# Pairing a helical minibinder with a bacterial phosphocarrier protein

The site on this bacterial phosphocarrier protein poses a mixed chemical problem. Small alanines and larger hydrophobic side chains lie close to both positive and negative charges. A binder has to cover the greasy surface while leaving each polar group a partner or access to water. The design here is a 74-residue helical minibinder.

Target sequence: MTEKVTRQLKIVNEKGLHARAAAKLVEVVEGFDATAEVSHNGQSASGDSIMGLLMLAAAKGSTIDVEIAGSDAEPLADAMAALVADRFGEDM

Starting binder: MSRIEELARMLAILILFMLENGIDPDVAKRIVEKLIEDLDDEDKDVIKDAVETVVKFYPRQKRRRRRRRRRRRR

Computed backbone of the complex, before any changes:
């Protein structure tokens, strides 16, 4: 049975899931042996697709749902949560 | 999201679409530069940052998709 990890992550940076944020999220996902599906307002995207992530239009204050699977699912979930909480490395 | 950040997001998506369809990255950037030429410099900088981000990132995405296809087809 393949375990899946789910998280709800609140967007806290001013620009939301914009181009730099999406690129950083993809880089984090690529660093683990796991896959992520990111959802917002009934739309979903693969965590390795910068275009898909941009299409979600997740703004500050919104919540994205992440479903993660694979041998590195838990550390990827932790890394994604840390990145989002760190404002994707932005000062605001 | 501010209005200019929303426009930057949409133009970044447009650029990715153009690259996906074989348009040269320099041509794609010039098209977007023409579309925004009447904006003030601060707004242009926001858009240019988004554009450069995805243009730089796109070859990485293309290379990664090729590796995944080879693994599946073996």
């Amino acid at each position: 049975m393949t375990e899946k990890v789910t998280r709800q992550l609140k967007i806290v940076n001013e620009k939301g899931l914009h181009a730099r944020a999406a690129a950083k999220l993809v880089e984090v996902v690529e660093g683990f042996d796991a896959t992520a599906e990111v959802s917002h307002n009934g739309q979903s995207a693969s965590g390795d697709s910068i275009m898909g992530l941009l299409m979600l239009a997740a703004a500050k204050g919104s919540t994205i749902d992440v479903e993660i699977a694979g041998s590195d699912a838990e550390p990827l979930a932790d890394a994604m949560a840390a990145l989002v909480a760190d404002r994707f490395g932005e000062d605001m | 999201m501010s209005r200019i950040e929303e426009l930057a997001r949409m133009l970044a998506i447009l650029i990715l679409f153009m690259l996906e369809n074989g348009i040269d990255p320099d041509v794609a950037k010039r098209i977007v530069e023409k579309l925004i030429e009447d904006l003030d410099d601060e707004d242009k900088d926001v858009i240019k940052d988004a554009v450069e981000t995805v243009v730089k990132f796109y070859p990485r995405q293309k290379r990664r998709r090729r590796r995944r296809r080879r693994r599946r087809r073996r």

All structures and binding outcomes below come from computation, and none has been measured. Each candidate carries one or more swaps in the binder and is compared with the template, the best design up to that point.

In the starting model, binder helix 1 meets the target's Lys15 and the stretch from Ile50 to Ala57. Helix 3 runs across the target's surface from Ala19 to Glu30 and also reaches its Asp48 and Ile50.

## The Lys15 edge and the Ala23 patch

Val46Glu + Ile47Val is expected to leave binding as is. Neither helix 3 position has a steady target contact beforehand, and Val47 gains none. The new Glu46 forms a salt bridge with the target's Lys15, but the binder's Glu5 loses its bridge to that same lysine. One acid seems simply to replace another, and the starting design remains the template.

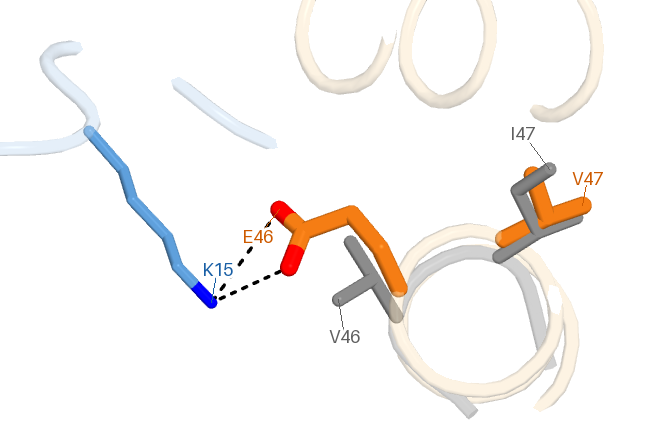
Val46Glu + Ile47Val near the target's Lys15, with old side chains in gray, new ones in orange and target residues in blue. The close-ups each come from a single predicted structure, whose polar contacts are dashed; the description keeps to bonds found in a majority of the models.

The Asp24Ser + Arg71Glu variant looks, in prediction, like neither a better nor a worse binder than the template. Binder position 24 lies in a loop and position 71 far along helix 3. Neither holds a steady contact before or after, which probably explains why even a charge reversal passes unnoticed. The pair is not kept.

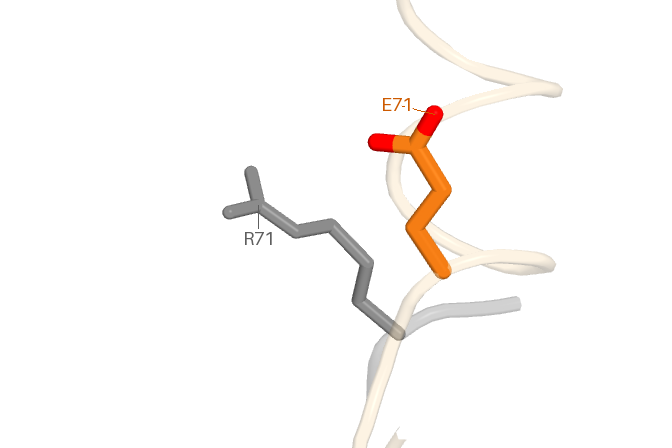
Arg71Glu, with no target residue near enough to draw.

Phe57Tyr, applied to this binder, yields predicted binding equivalent to the template's. On helix 3, Phe57 rests against the target's Ala23, Val26, Glu27 and Ile50. Tyrosine retains Ala23 and Ile50 but lets go of the others. The patch appears to tolerate the added hydroxyl without rewarding it, so phenylalanine stays.

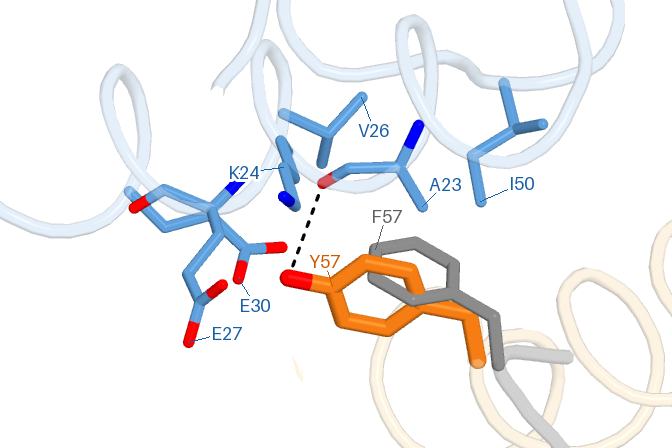
Phe57Tyr among the target's Ala23, Lys24, Val26, Glu27, Glu30 and Ile50.

With Glu5Leu + Phe17Ile + Val46Glu + Ala50Ser introduced, the binder's computed affinity for the target rises, and this candidate becomes the template. Leu5 on helix 1 gives up the salt bridge to the target's Lys15 but still lies against it. Glu46 now supplies that bridge and packs against the lysine too. Binder positions 17 and 50 only graze the target's Met51 and Ala19, respectively, before and after.

A lysine offers a hydrocarbon stem and a charged tip, so a leucine and a glutamate may serve it better than competing acids. That would fit the lack of gain when Glu46 appears with Glu5 still present, although none of these swaps is tested alone.

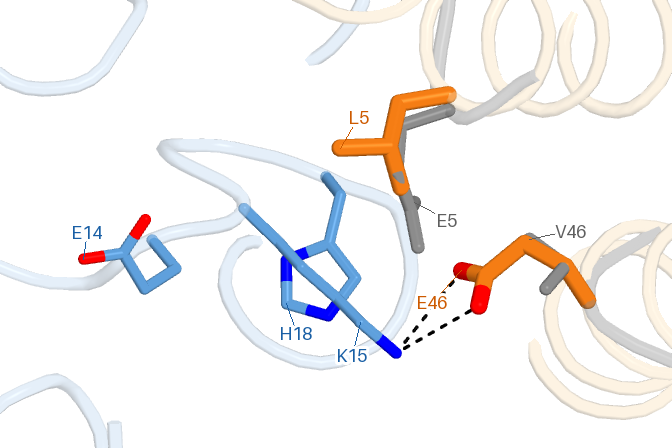
Glu5Leu + Val46Glu beside the target's Glu14, Lys15 and His18.

## The Leu54 backbone and the Glu30 edge

Arg9Glu is expected to weaken binding severely. In the template, Arg9 on helix 1 hydrogen-bonds to the backbone of the target's Leu54 and lies against Leu54 and Ala57. With glutamate, the model finds no reliable binding arrangement. Arginine's long side chain ends in a guanidinium group well suited to donating hydrogen bonds to a backbone carbonyl. A shorter carboxylate cannot do this, which is the likely cause of the loss. Arg9 stays.

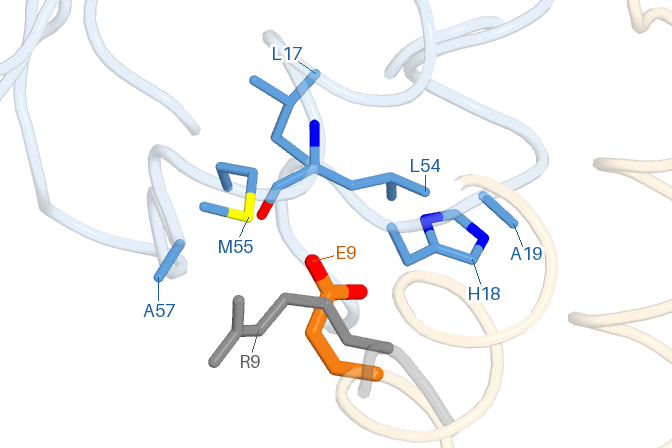
Arg9Glu, overlaid on the earlier design's pose, with the target's Leu17, His18, Ala19, Leu54, Met55 and Ala57.

The Pro59Leu variant looks like a better binder than the template in the model, and it takes over that role. Neither residue at this helix 3 position makes steady contact with the target, but the neighbors shift. The binder's Gln61 trades its hydrogen bond to the target's Asp48 backbone for one to Glu30. Its Arg60 loses a salt bridge to Glu30, and its Phe57 comes away from the target's Glu27.

These exchanges do not account for the gain. Proline lacks the amide hydrogen that a regular helix needs, so leucine may help by steadying the segment that carries these contacts.

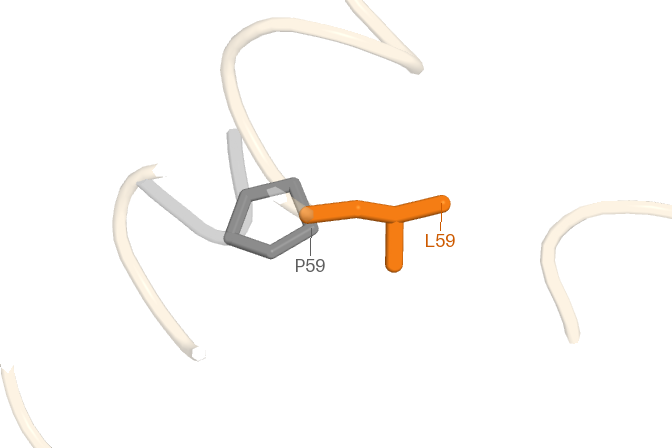
Pro59Leu, with no target residue within drawing range.

Arg9Glu + Arg64Phe, applied to the new template, yields a far looser predicted binder and is dropped. The pair removes both the hydrogen bond to the target's Leu54 backbone and the salt bridge from Arg64, on helix 3, to the target's Glu30. No dependable pose emerges. Since Arg9Glu has that effect alone, little can be learned about Phe64.

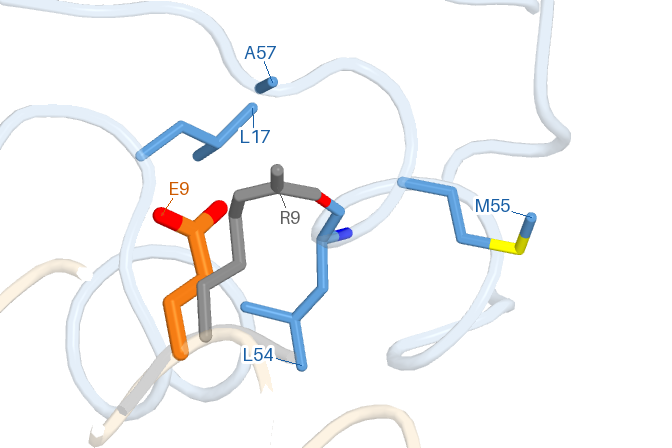
Arg9Glu with the target's Leu17, Leu54, Met55 and Ala57.

With Glu20Gln + Leu35Lys introduced, modelled affinity holds about steady. Binder position 20, on helix 1, only brushes the target's Met51 as either acid or amide, and position 35, on helix 2, has no lasting contact. The binder's Arg60 recovers its bridge to the target's Glu30 without evident benefit, suggesting that this exposed pairing counts for little. The template is unchanged.

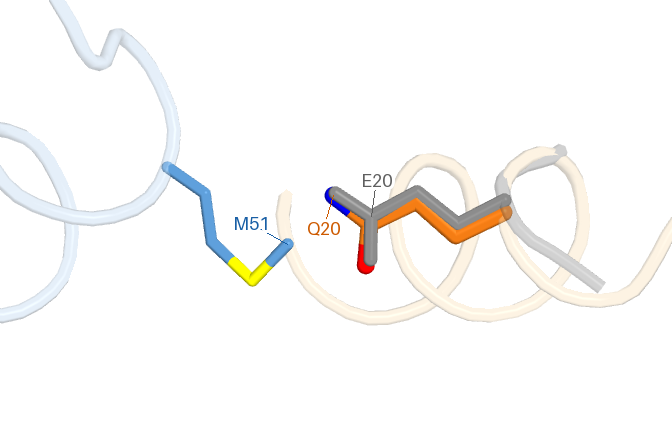
Glu20Gln next to the target's Met51.

Arg9Phe + Ile13Met is expected to weaken binding greatly. In the template, Ile13 sits one helical turn from Arg9 and packs against the target's Leu54 and Met55. The variant has no trustworthy pose and is set aside. Phenylalanine offers bulk but cannot replace arginine's hydrogen bond, while the flexible methionine may fit less snugly than isoleucine. Their effects cannot be separated here.

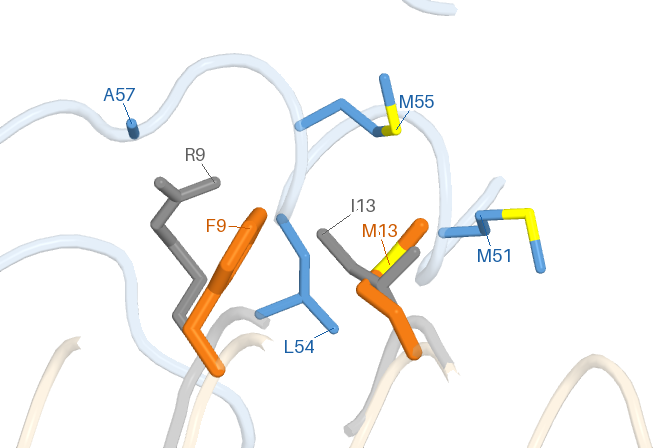
Arg9Phe + Ile13Met facing the target's Met51, Leu54, Met55 and Ala57.

The Arg64Lys variant looks about level with the template in predicted binding. Lysine preserves the salt bridge to the target's Glu30, so either long basic side chain seems adequate at this edge. With nothing gained, Arg64 is retained.

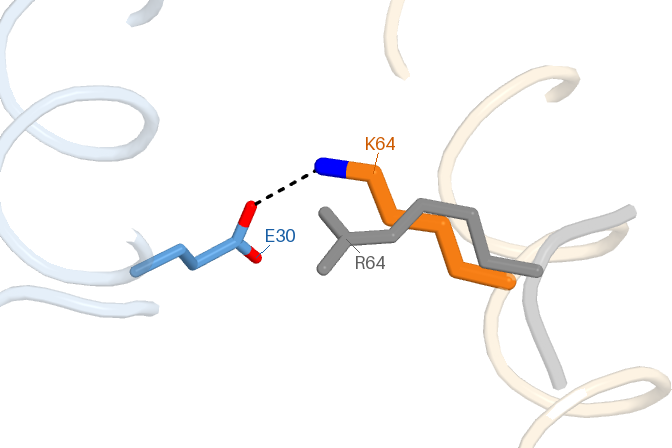
Arg64Lys opposite the target's Glu30.

## Around Met51, Arg20 and Ile50

Ile13Phe + Glu20Leu + Glu46Met + Thr53Ile, applied together, yields a much looser binder in the model. Phe13 meets the target's Met51 and Met55 where isoleucine meets Leu54 and Met55. Leu20 loses the faint touch on Met51, and Met46 cannot form a salt bridge with the target's Lys15. Ile53, on helix 3, covers the target's Ala19 and Arg20 as threonine does.

Elsewhere, the binder's Val54 gains the target's Met51 and its Arg60 regains Glu30. However, Arg9 loses its backbone hydrogen bond, Leu16 leaves the target's Ile50, and Gln61 releases Glu30. The larger ring at position 13 may displace helix 1, though no swap can be singled out. None is carried forward.

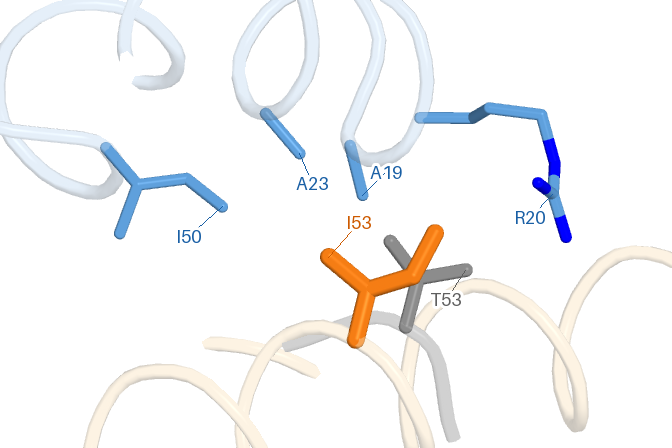
Thr53Ile beside the target's Ala19, Arg20, Ala23 and Ile50.

With Arg9Lys + Ile17Val introduced, predicted affinity falls sharply, and the template stands. Lys9 keeps the positive charge but loses the backbone hydrogen bond and only skims the target's Leu54 and Ala57. Ile17, which packs against the target's Met51 in the current template, becomes a valine that scarcely reaches it. Both swaps may contribute, but the contacts suggest that position 9 needs arginine's reach and geometry as well as its charge.

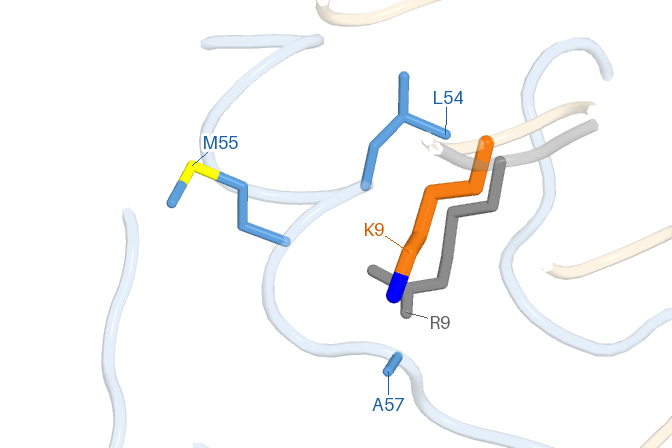
Arg9Lys near the target's Leu54, Met55 and Ala57.

Thr53Ile + Val54Pro + Phe57Leu + Gln61Val is expected to weaken binding by a wide margin. All these swaps lie on helix 3. Ile53 keeps the target's Arg20 but loses Ala19, while Pro54 presses on the target's Ala19 and Ile50, which valine only grazes. Leu57 keeps phenylalanine's partners, the target's Ala23, Val26 and Ile50. Val61 cannot hydrogen-bond to the target's Glu30, and the binder's Glu46 stops packing against Lys15.

A proline in the middle of the binding helix is a plausible culprit despite its closer contacts, as is the lost hydrogen bond. The candidate is not adopted.

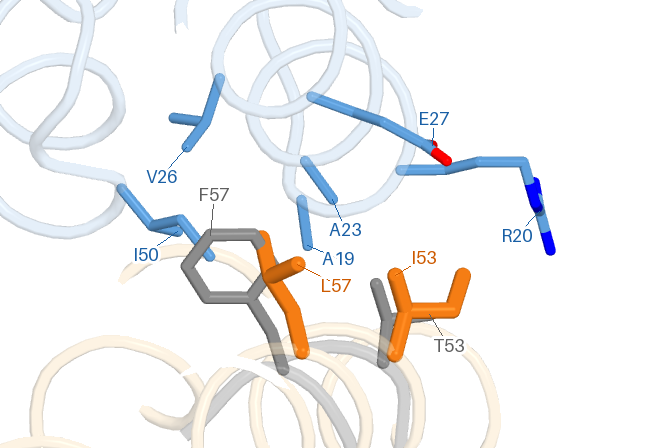
Phe57Leu + Thr53Ile against the target's Ala19, Arg20, Ala23, Val26, Glu27 and Ile50.

The Asp45Ala + Phe57Ile variant looks like a better binder than the template by computation, and replaces it. Binder position 45 has no steady contact either way, although alanine generally favors a helix more than aspartate does. Ile57 keeps the target's Ala23 and Ile50 and exchanges Val26 for Glu27.

Nearby, the binder's Val54 settles onto the target's Ile50, Arg60 bridges to Glu30, and Gln61 regains the Asp48 backbone. Glu46 keeps its bridge to the target's Lys15 but no longer packs against it. A smaller side chain at position 57 may let helix 3 sit closer, though the gain belongs to the pair of swaps.

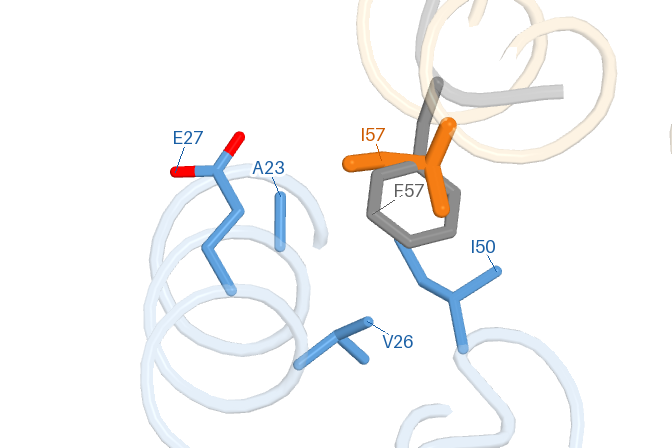
Phe57Ile with the target's Ala23, Val26, Glu27 and Ile50.

Arg9Leu + Leu16Trp + Asp49Trp + Arg64Asn, applied to this template, yields a far weaker predicted binder and is discarded. Leu9 still touches the target's Leu54 but loses the hydrogen bond and Ala57. Trp16 covers the target's Ile50 and Met51, as leucine does. Trp49 lies against the target's Arg20 without aspartate's salt bridge, and Asn64 has no steady hold on Glu30.

The binder's Ile13 also loses the target's Leu54, and its Val54 loses Ile50. The added bulk apparently fails to repay the missing polar bonds and may push the surfaces apart.

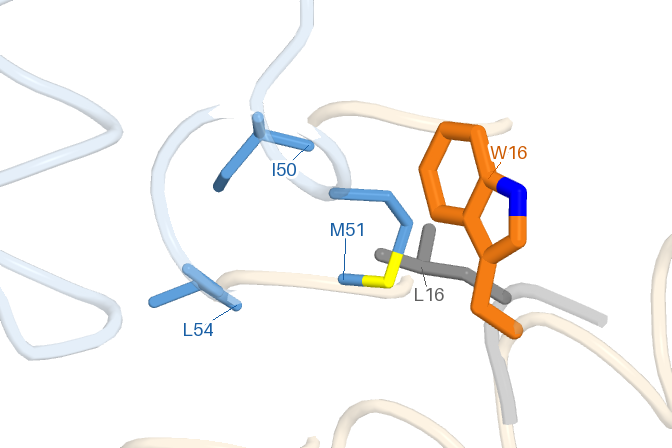
Leu16Trp facing the target's Ile50, Met51 and Leu54.

With Glu46Asp + Thr53Gln + Ile57Tyr + Gln61Arg introduced, computed affinity drops steeply, so the template is retained. Asp46 keeps the bridge to the target's Lys15, and Gln53 still covers Ala19 and Arg20. Tyr57 keeps the target's Ile50, leaves Ala23 and Glu27 for Val26, and hydrogen-bonds to the Asp48 backbone. Arg61 keeps glutamine's bond to that backbone and forms salt bridges with the target's Glu30 and Asp48.

Packing suffers, however. The binder's Ile13, Asp49 and Val54 no longer rest against the target's Met51, Arg20 and Ile50, respectively. The larger side chains may collectively prop the interface open. Tyrosine at position 57 is tolerated in the starting design, so it cannot simply be assigned the blame.

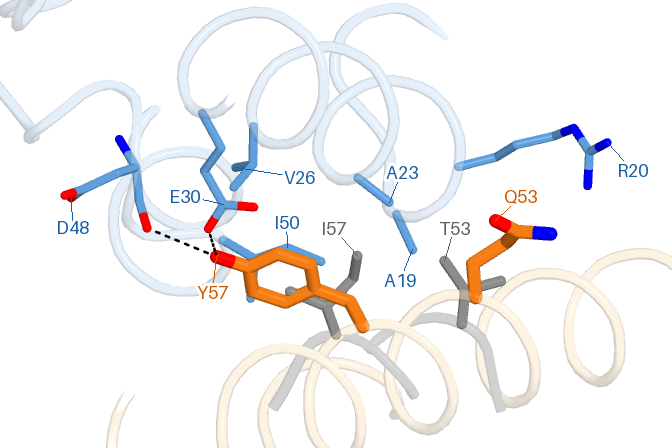
Ile57Tyr + Thr53Gln among the target's Ala19, Arg20, Ala23, Val26, Glu30, Asp48 and Ile50.

## The assembled interface

The best design overall carries Glu5Leu + Phe17Ile + Asp45Ala + Val46Glu + Ala50Ser + Phe57Ile + Pro59Leu. It is predicted to bind far better than the starting design, with a confidently modelled interface.

Its sequence: MSRILELARMLAILILIMLENGIDPDVAKRIVEKLIEDLDDEDKAEIKDSVETVVKIYLRQKRRRRRRRRRRRR

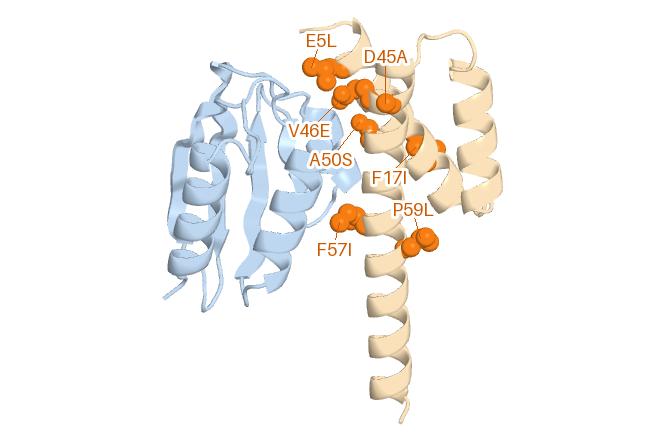
The whole final complex, with the target in pale blue, the binder in pale orange and side chains that differ from the start as orange spheres.

The predictions most clearly favor arginine at binder position 9, hydrogen-bonded to the target's Leu54 backbone. Every candidate that replaces it fares far worse, although only glutamate is tested alone.

In the center, they favor medium-sized aliphatic side chains. The binder's Ile13 and Leu16 cover the target's Ile50, Met51, Leu54 and Met55, while its Val54 and Ile57 share Ile50, with Ile57 also reaching Ala23. The binder's compact Thr53 lies over the target's Ala19 and Arg20, and larger replacements appear only in much poorer combinations.

At the rim, the favored design matches charges. Binder Glu46 and Leu5 attend the target's Lys15, and Asp49 pairs with its Arg20. Binder Arg60, Gln61 and a basic residue at position 64 meet the target's acidic edge of Glu27, Glu30 and Asp48.

The predictions argue against proline in the binding stretch of helix 3, against trading polar bonds for hydrophobic bulk, and against adding salt bridges at the expense of close central packing.